The target is a uracil-DNA glycosylase family protein from Campylobacter.

Target sequence: MRNSSKCVFTGFGDKNSKIMFVSLCKKDDYFEGASGKILENAINNGLNLEKDSVYISLLLRCEISYSDAKNPALKSSFELCRPYLLEEIRLIKPKIIITLGEQAFMHLYPNLLSKGGFSSIRGSILKDDGRFIMPTFSPEWISKNPSFEENFIDDLKKIKGVI

Starting binder: MIELNPAQQEVVDKQLENAKFELERRGLNPSDYSDKEIAREAVKVMIESGSDFVDDEVFEYIEELAQ

The two are predicted to dock like this:
Amino acid sequence: MRNSSKCVFTGFGDKNSKIMFVSLCKKDDYFEGASGKILENAINNGLNLEKDSVYISLLLRCEISYSDAKNPALKSSFELCRPYLLEEIRLIKPKIIITLGEQAFMHLYPNLLSKGGFSSIRGSILKDDGRFIMPTFSPEWISKNPSFEENFIDDLKKIKGVI
Amino acid sequence: MIELNPAQQEVVDKQLENAKFELERRGLNPSDYSDKEIAREAVKVMIESGSDFVDDEVFEYIEELAQ
């Protein structure tokens, strides 16, 4: 496991976008690899947008595996990287933040989780501090659970109703 | 037996469907497998996927089906 005192990755995409995705960590070379292509496909087919018109940010900005993201030894990495995410939000002022996966949602908006768990809140459009929040699947999880890809696309379609 | 809300039950149904998809990807016919064997495959997929989207109640329910 890498020492997380060094943040090596940044968010990327359209810094004027109304739509910001927050991934737990960098898994693939952005829109490449299995998970990256799944995210691009969902943006294309769910939002009717191209990948370069959204912004993607990261909660953990060090090189880690997705399965390691809940390791307690990474808490200091989360704390070191969190100001960069908050600064991106402050500067870009997205109208909606889409958290990709339960871990990303729980790290950023733990107080919005309903009693029915992530299954009940996924795909819901929530509001926090004048901004919309939508928790949905992570593309990495979808790559291993392809039967849910249609649900992922359908979640993104709901965003057009509030943008 | 743990009780699931409707959204959790939909996830169970989809995870069982996803297990069948995984068998088909390997060139296997899901109809050759019992419901218990399908649930066991679902547990394996869920463990390999990590914890990024698994309600504890859903996982426990499917584990019980797999026994």

All structures and effects on binding described here are computed predictions of the interface, not measurements.

What does F21→L/F53→L/D55→F do to the starting binder, the first parent sequence? The modelled interface deteriorates sharply. In the parent, binder F21 rests on target P146, loop residue F53 lies against target F118, S119, R122, F137 and W141, and D55 hydrogen-bonds to the target's F118–S119 stretch. Phenylalanine cannot make those side-chain bonds, but the variant has no reliable placement, so the cause is uncertain.

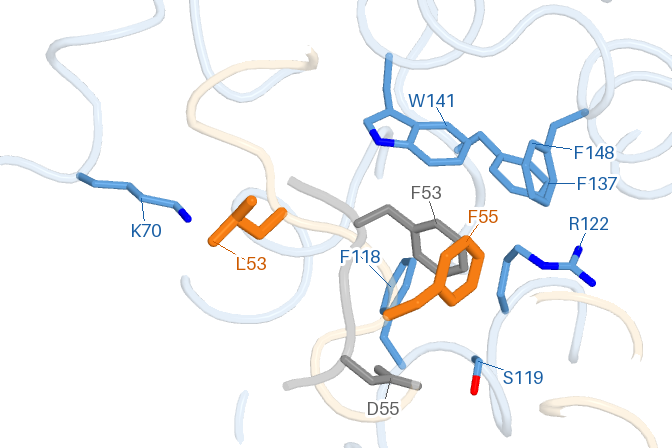
Binder D55→F and F53→L near target F118, S119, F137 and W141, with old side chains gray, new ones orange and target residues blue. Each close-up shows one of several predicted models, with close polar atoms joined by dashes; the text follows the consensus of the predictions, so the two can differ.

How does K14→E/S49→G fare? The modelled interface deteriorates greatly, and the binder's position becomes uncertain. K14, in its first helix, packs against target F148, while loop residue S49 hydrogen-bonds to target N145. Reversing the charge at 14 or removing the hydroxyl at 49 could be responsible.

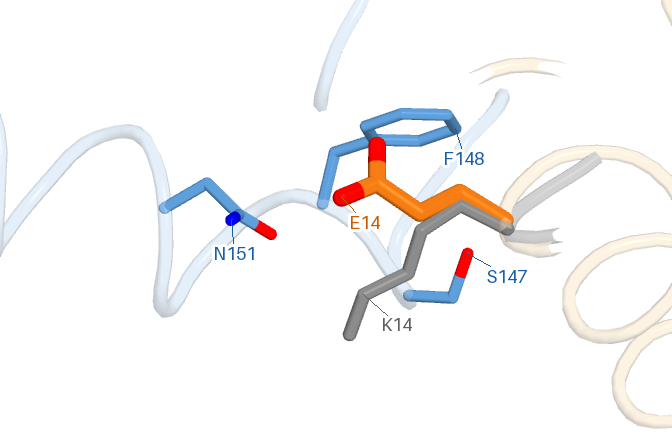
K14→E near target S147, F148 and N151, overlaid on the parent's pose.

What follows from Q8→T/S51→Y? This trial makes the modelled interface deteriorate, with no dependable pose. Binder Q8 only grazes target G116 and S119, whereas S51 sits against target K70. A bulky ring may crowd that loop position.

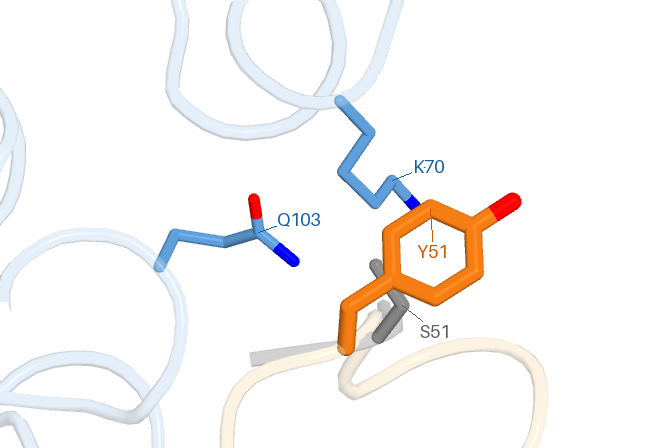
S51→Y near target K70 and Q103.

What about Q8→S/Q15→R/S51→E? The modelled interface deteriorates severely. Binder Q15 lies on target F148, an aromatic surface that may suit an uncharged neighbor better. Glutamate at 51 could in principle pair with target K70, but no trustworthy pose supports this.

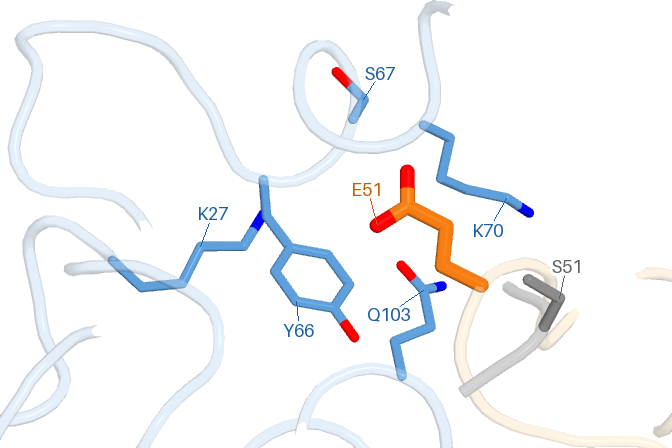
S51→E near target K27, Y66, S67 and K70.

How does the binder respond to A7→G/Q15→D/S51→T? Its modelled interface deteriorates, and the docking is unresolved. Glycine removes the methyl group that meets target S119 and S120 and may loosen the first helix. Aspartate would also bring a charge beside target F148.

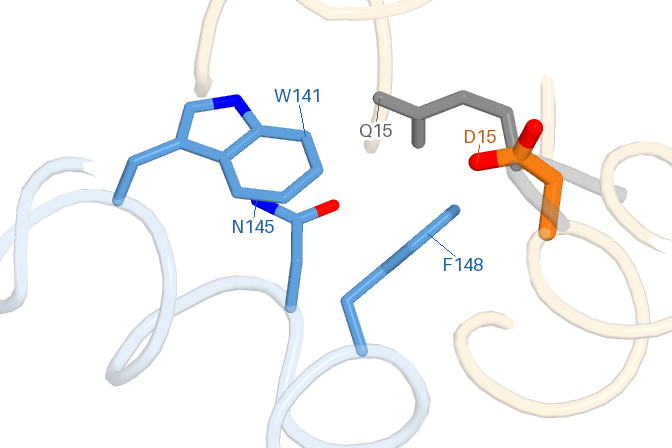
Q15→D near target W141, N145 and F148.

What is the effect of V11→L/E48→D? The modelled interface deteriorates markedly. Binder V11 packs against target F148, and E48, in the second helix, bonds to target K144 through its backbone. Both mutations are conservative, and with no reliable pose the contacts leave the loss unexplained.

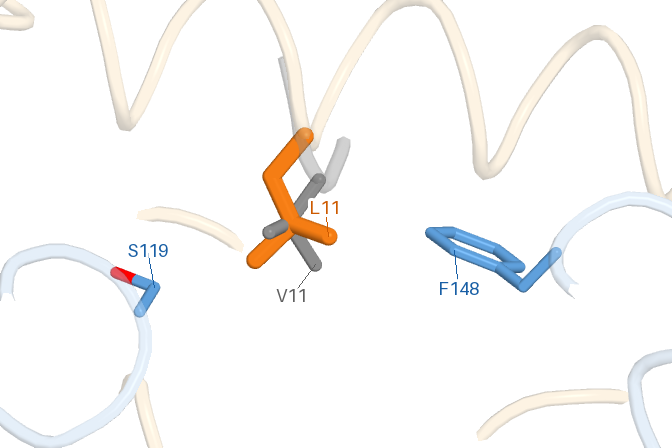
V11→L near target S119 and F148.

What happens with F21→Q/F53→D? The modelled interface improves, and this variant becomes the parent sequence. Binder D53 keeps F53's contacts with target F118, F137 and W141, reaches G101, and hydrogen-bonds to the E102 backbone and to S138. Binder D52 gives up its bonds to the target's E102–Q103 backbone, G50 gains one to target W141, and Q21 now only brushes target P146 and S147. A carboxylate probably satisfies polar groups that a phenyl ring cannot, though neither mutation is tested alone.

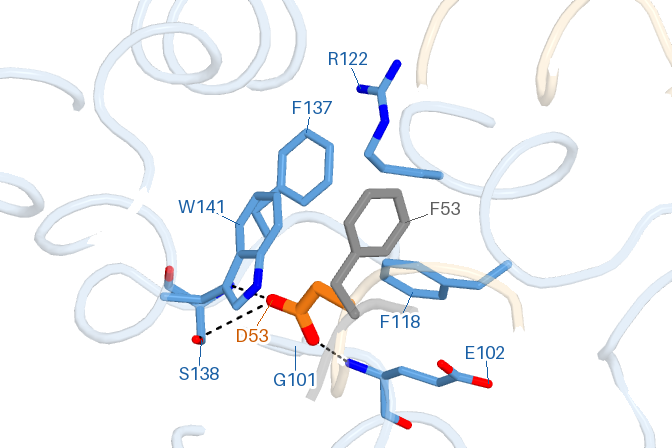
F53→D among target G101, E102, F137, S138 and W141.

Where does N18→R/Q21→E/D52→V lead? The modelled interface deteriorates steeply, leaving no credible pose. In the parent, N18 of the first helix hydrogen-bonds to target N145 and S147, a fit that arginine may be too long to reproduce. Valine also forfeits D52's salt bridge with target K70 and hydrogen bond to Y66.

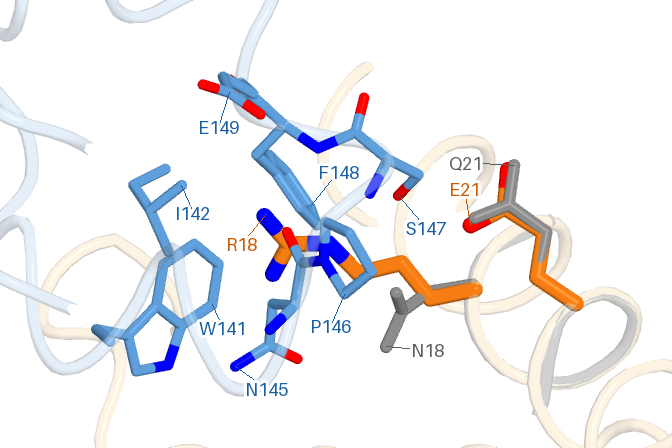
N18→R and Q21→E near target N145, P146 and S147, overlaid on the parent's pose.

How does A7→V/N18→L turn out? A large deterioration of the modelled interface follows, and the binder cannot be placed with confidence. Leucine approximates asparagine's shape but cannot make its side-chain bonds to target N145 and S147. Valine may also be too bulky against target S119 and S120.

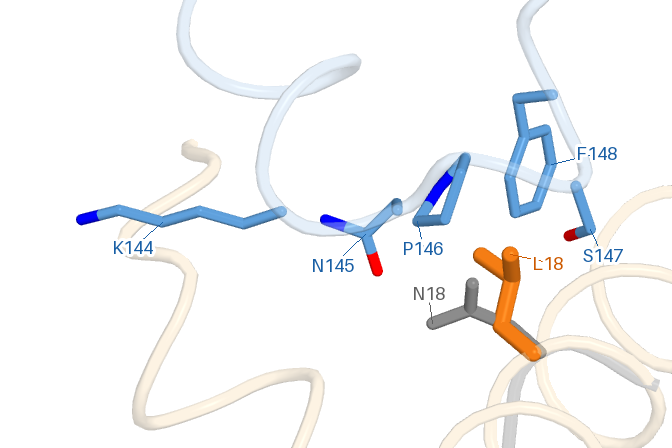
N18→L near target N145, S147 and F148, overlaid on the parent's pose.

What comes of E17→K/S49→K/D53→L? The modelled interface deteriorates heavily, with no settled pose. Binder E17 hardly reaches target S147, so the other sites seem likelier causes. Lysine at 49 puts a positive charge by target K144, and leucine at 53 lacks the carboxylate that engages the target's E102–S138 site.

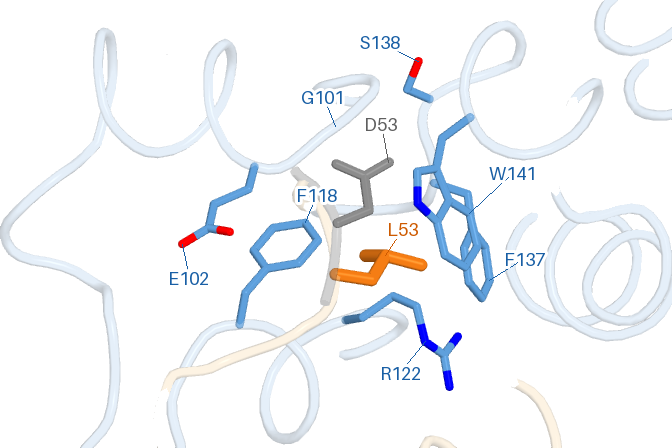
D53→L among target E102, F137, S138 and W141.

What does V11→T/V58→I do? The modelled interface deteriorates. Binder T11 still meets target F148, but its hydroxyl probably suits the ring less than valine's methyl. I58, in the third helix, adds only a glancing contact with target S119. Meanwhile binder N5 loses its bond to the target's G116 backbone, and A7 slips off S119.

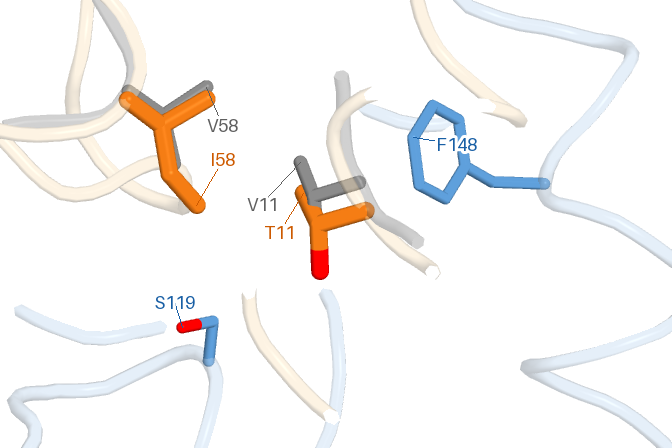
V11→T and V58→I near target S119 and F148.

What is the result of N5→Q/V11→H? The modelled interface holds about steady, and the parent sequence is kept. Binder H11 reaches target W141 as well as F148, and D52's backbone gains a bond to W141. However, Q5 lacks N5's bonds to target G116 and S120, and binder N18 loses bonds to target N145 and the S147 backbone. Gains and losses appear to cancel.

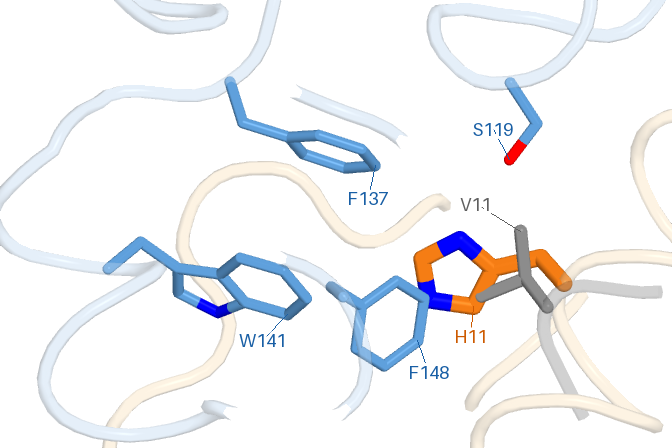
V11→H near target F137, W141 and F148.

How does Q8→T/N18→D/D52→M perform? The modelled interface deteriorates sharply, and the pose is unreliable. In this parent, Q8 bonds to the target's G116 backbone, perhaps beyond threonine's reach. Aspartate at 18 lacks asparagine's hydrogen-bond donor, and methionine cannot replace D52's salt bridge with target K70.

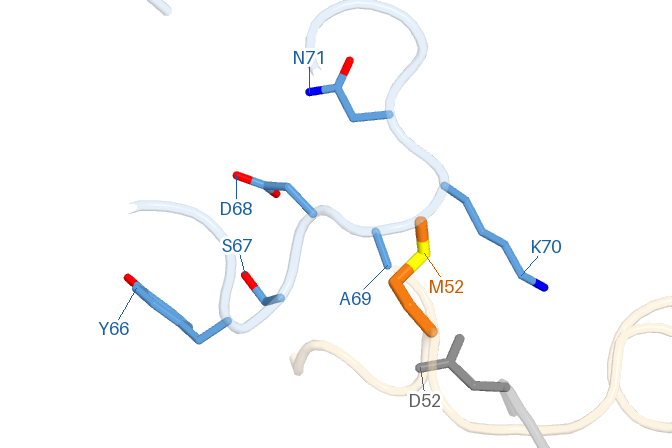
D52→M near target Y66, S67 and K70.

What changes with V11→I/Q15→M/G50→E? The modelled interface improves, so all three mutations pass into the parent sequence. Binder I11 stays on target F148, while M15 spans both F148 and W141, plausibly giving those rings better hydrophobic cover. E50 loses glycine's backbone bond to target W141 and only skims K27, Y66 and S67. Binder Q21 also gains a bond to target S147, so the credit cannot be assigned to one change.

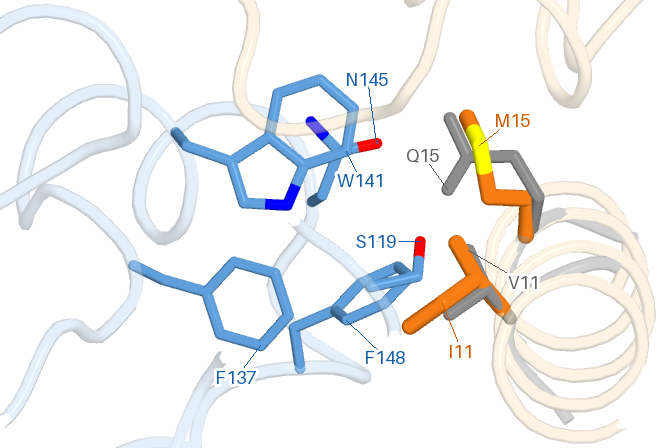
Q15→M and V11→I near target W141 and F148.

What about A7→I/K14→R/D53→S? The modelled interface deteriorates greatly, even though binder R14 adds a bond to target N151. S53 retains a bond to the target's S138 backbone but loses D53's bonds to the S138 side chain and E102 backbone. I7 scarcely meets target S119, and nearby binder N5 loses its bonds to target G116 and S120, suggesting that the larger side chain pushes this end away.

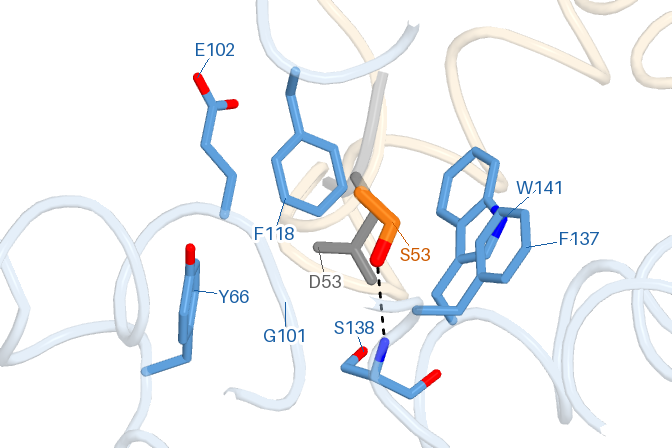
D53→S among target G101, E102, F137, S138 and W141.

What follows from D53→V/D55→S? The modelled interface deteriorates severely, and no convincing pose remains. Serine removes a like charge near target E102, but may be too short to keep D55's bonds to target F118 and S119. Valine cannot form D53's side-chain bonds, so both loop anchors may weaken together.

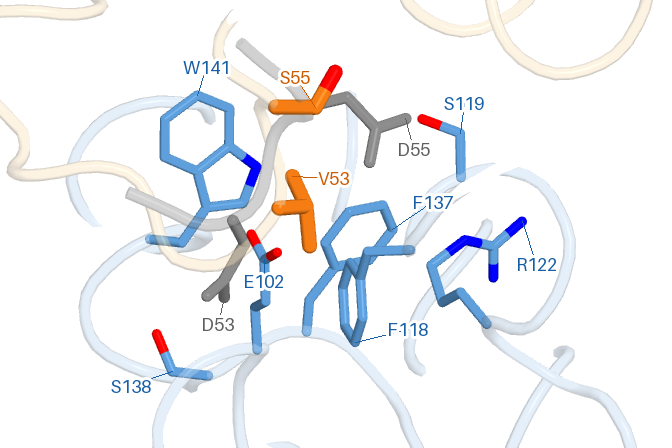
D53→V and D55→S near target E102, F118, S119 and S138, overlaid on the parent's pose.

How does V45→R/D52→Q fare? The modelled interface improves, making this the new parent sequence. V45, in the binder's second helix, barely reaches target K144 and N145, whereas the longer arginine hydrogen-bonds to the K144 backbone. Position 52 now only grazes target K70, E102 and W141 with either side chain. The new bond is a plausible cause, though dropping a negative charge near E102 could help too.

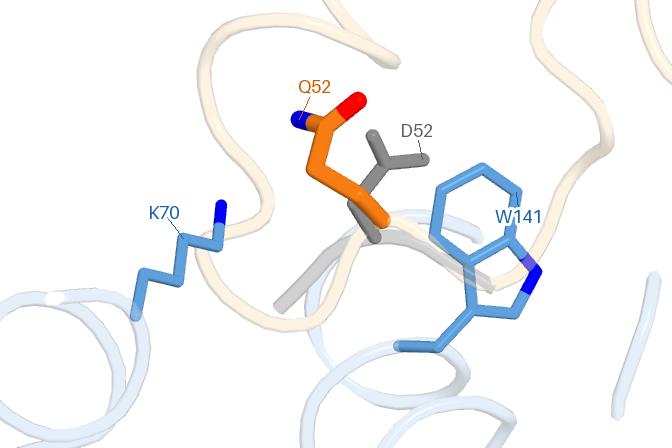
D52→Q near target K70 and W141.

What does Q21→M/R25→G do? The modelled interface deteriorates. Binder M21 touches target S147 but loses glutamine's hydrogen bond to it, and glycine abandons R25's packing on target P146. Binder N5 and K14 also lose bonds to the target backbone, hinting that the first helix sits less securely.

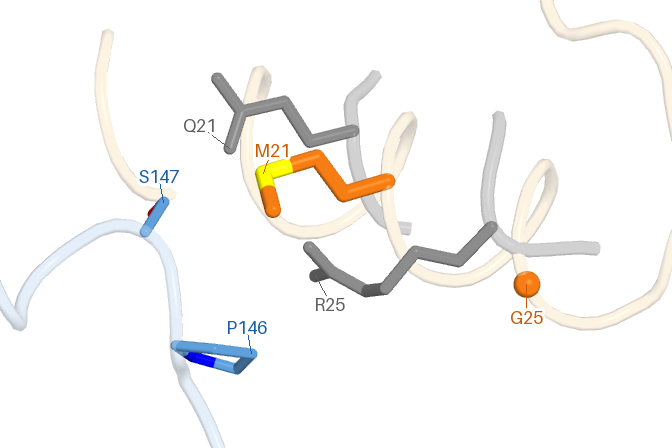
Q21→M and R25→G near target P146 and S147.

The best design carries V11→I/Q15→M/F21→Q/V45→R/G50→E/D52→Q/F53→D, and its confidently modelled interface is greatly improved over the start.

Final binder: MIELNPAQQEIVDKMLENAKQELERRGLNPSDYSDKEIAREAVKRMIESESQDVDDEVFEYIEELAQ

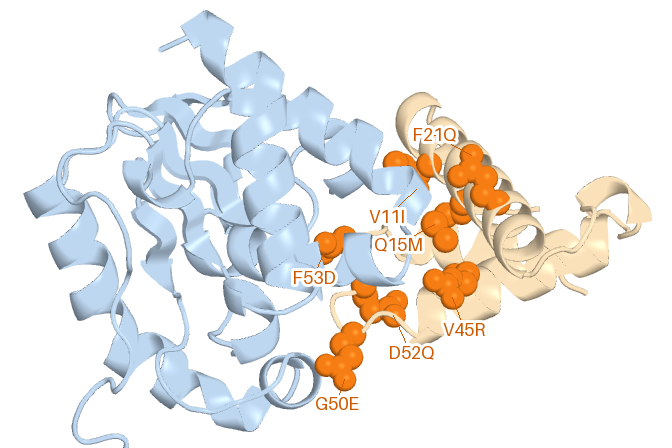
The whole final complex, with the target pale blue, the binder pale orange and side chains that differ from the start as orange spheres.

The predictions favor a binder that pairs hydrophobic cover with well-placed hydrogen bonds, though mutations always come in groups and individual preferences are inferred. Along the first helix, they favor isoleucine at 11 and methionine at 15 against target F148, with methionine also covering W141. Small A7 fits target S119 and S120, beside N5's bonds to G116 and S120. Binder K14, N18 and Q21 hydrogen-bond around target S147, K14 also pairs with target E150, and R25 covers target P146. From the second helix, R45 reaches the target's K144 backbone.

In the binder's loop, the predictions favor short polar side chains: serines at 49 and 51 bonding to target E140, aspartate at 53 for target S138 and the E102 backbone, and aspartate at 55 for target F118 and S119. They weigh against added bulk at 7, charge at 15, replacing N18 or the loop serines, glycine at 25, and exchanging either anchoring aspartate for a hydrophobic or shorter side chain.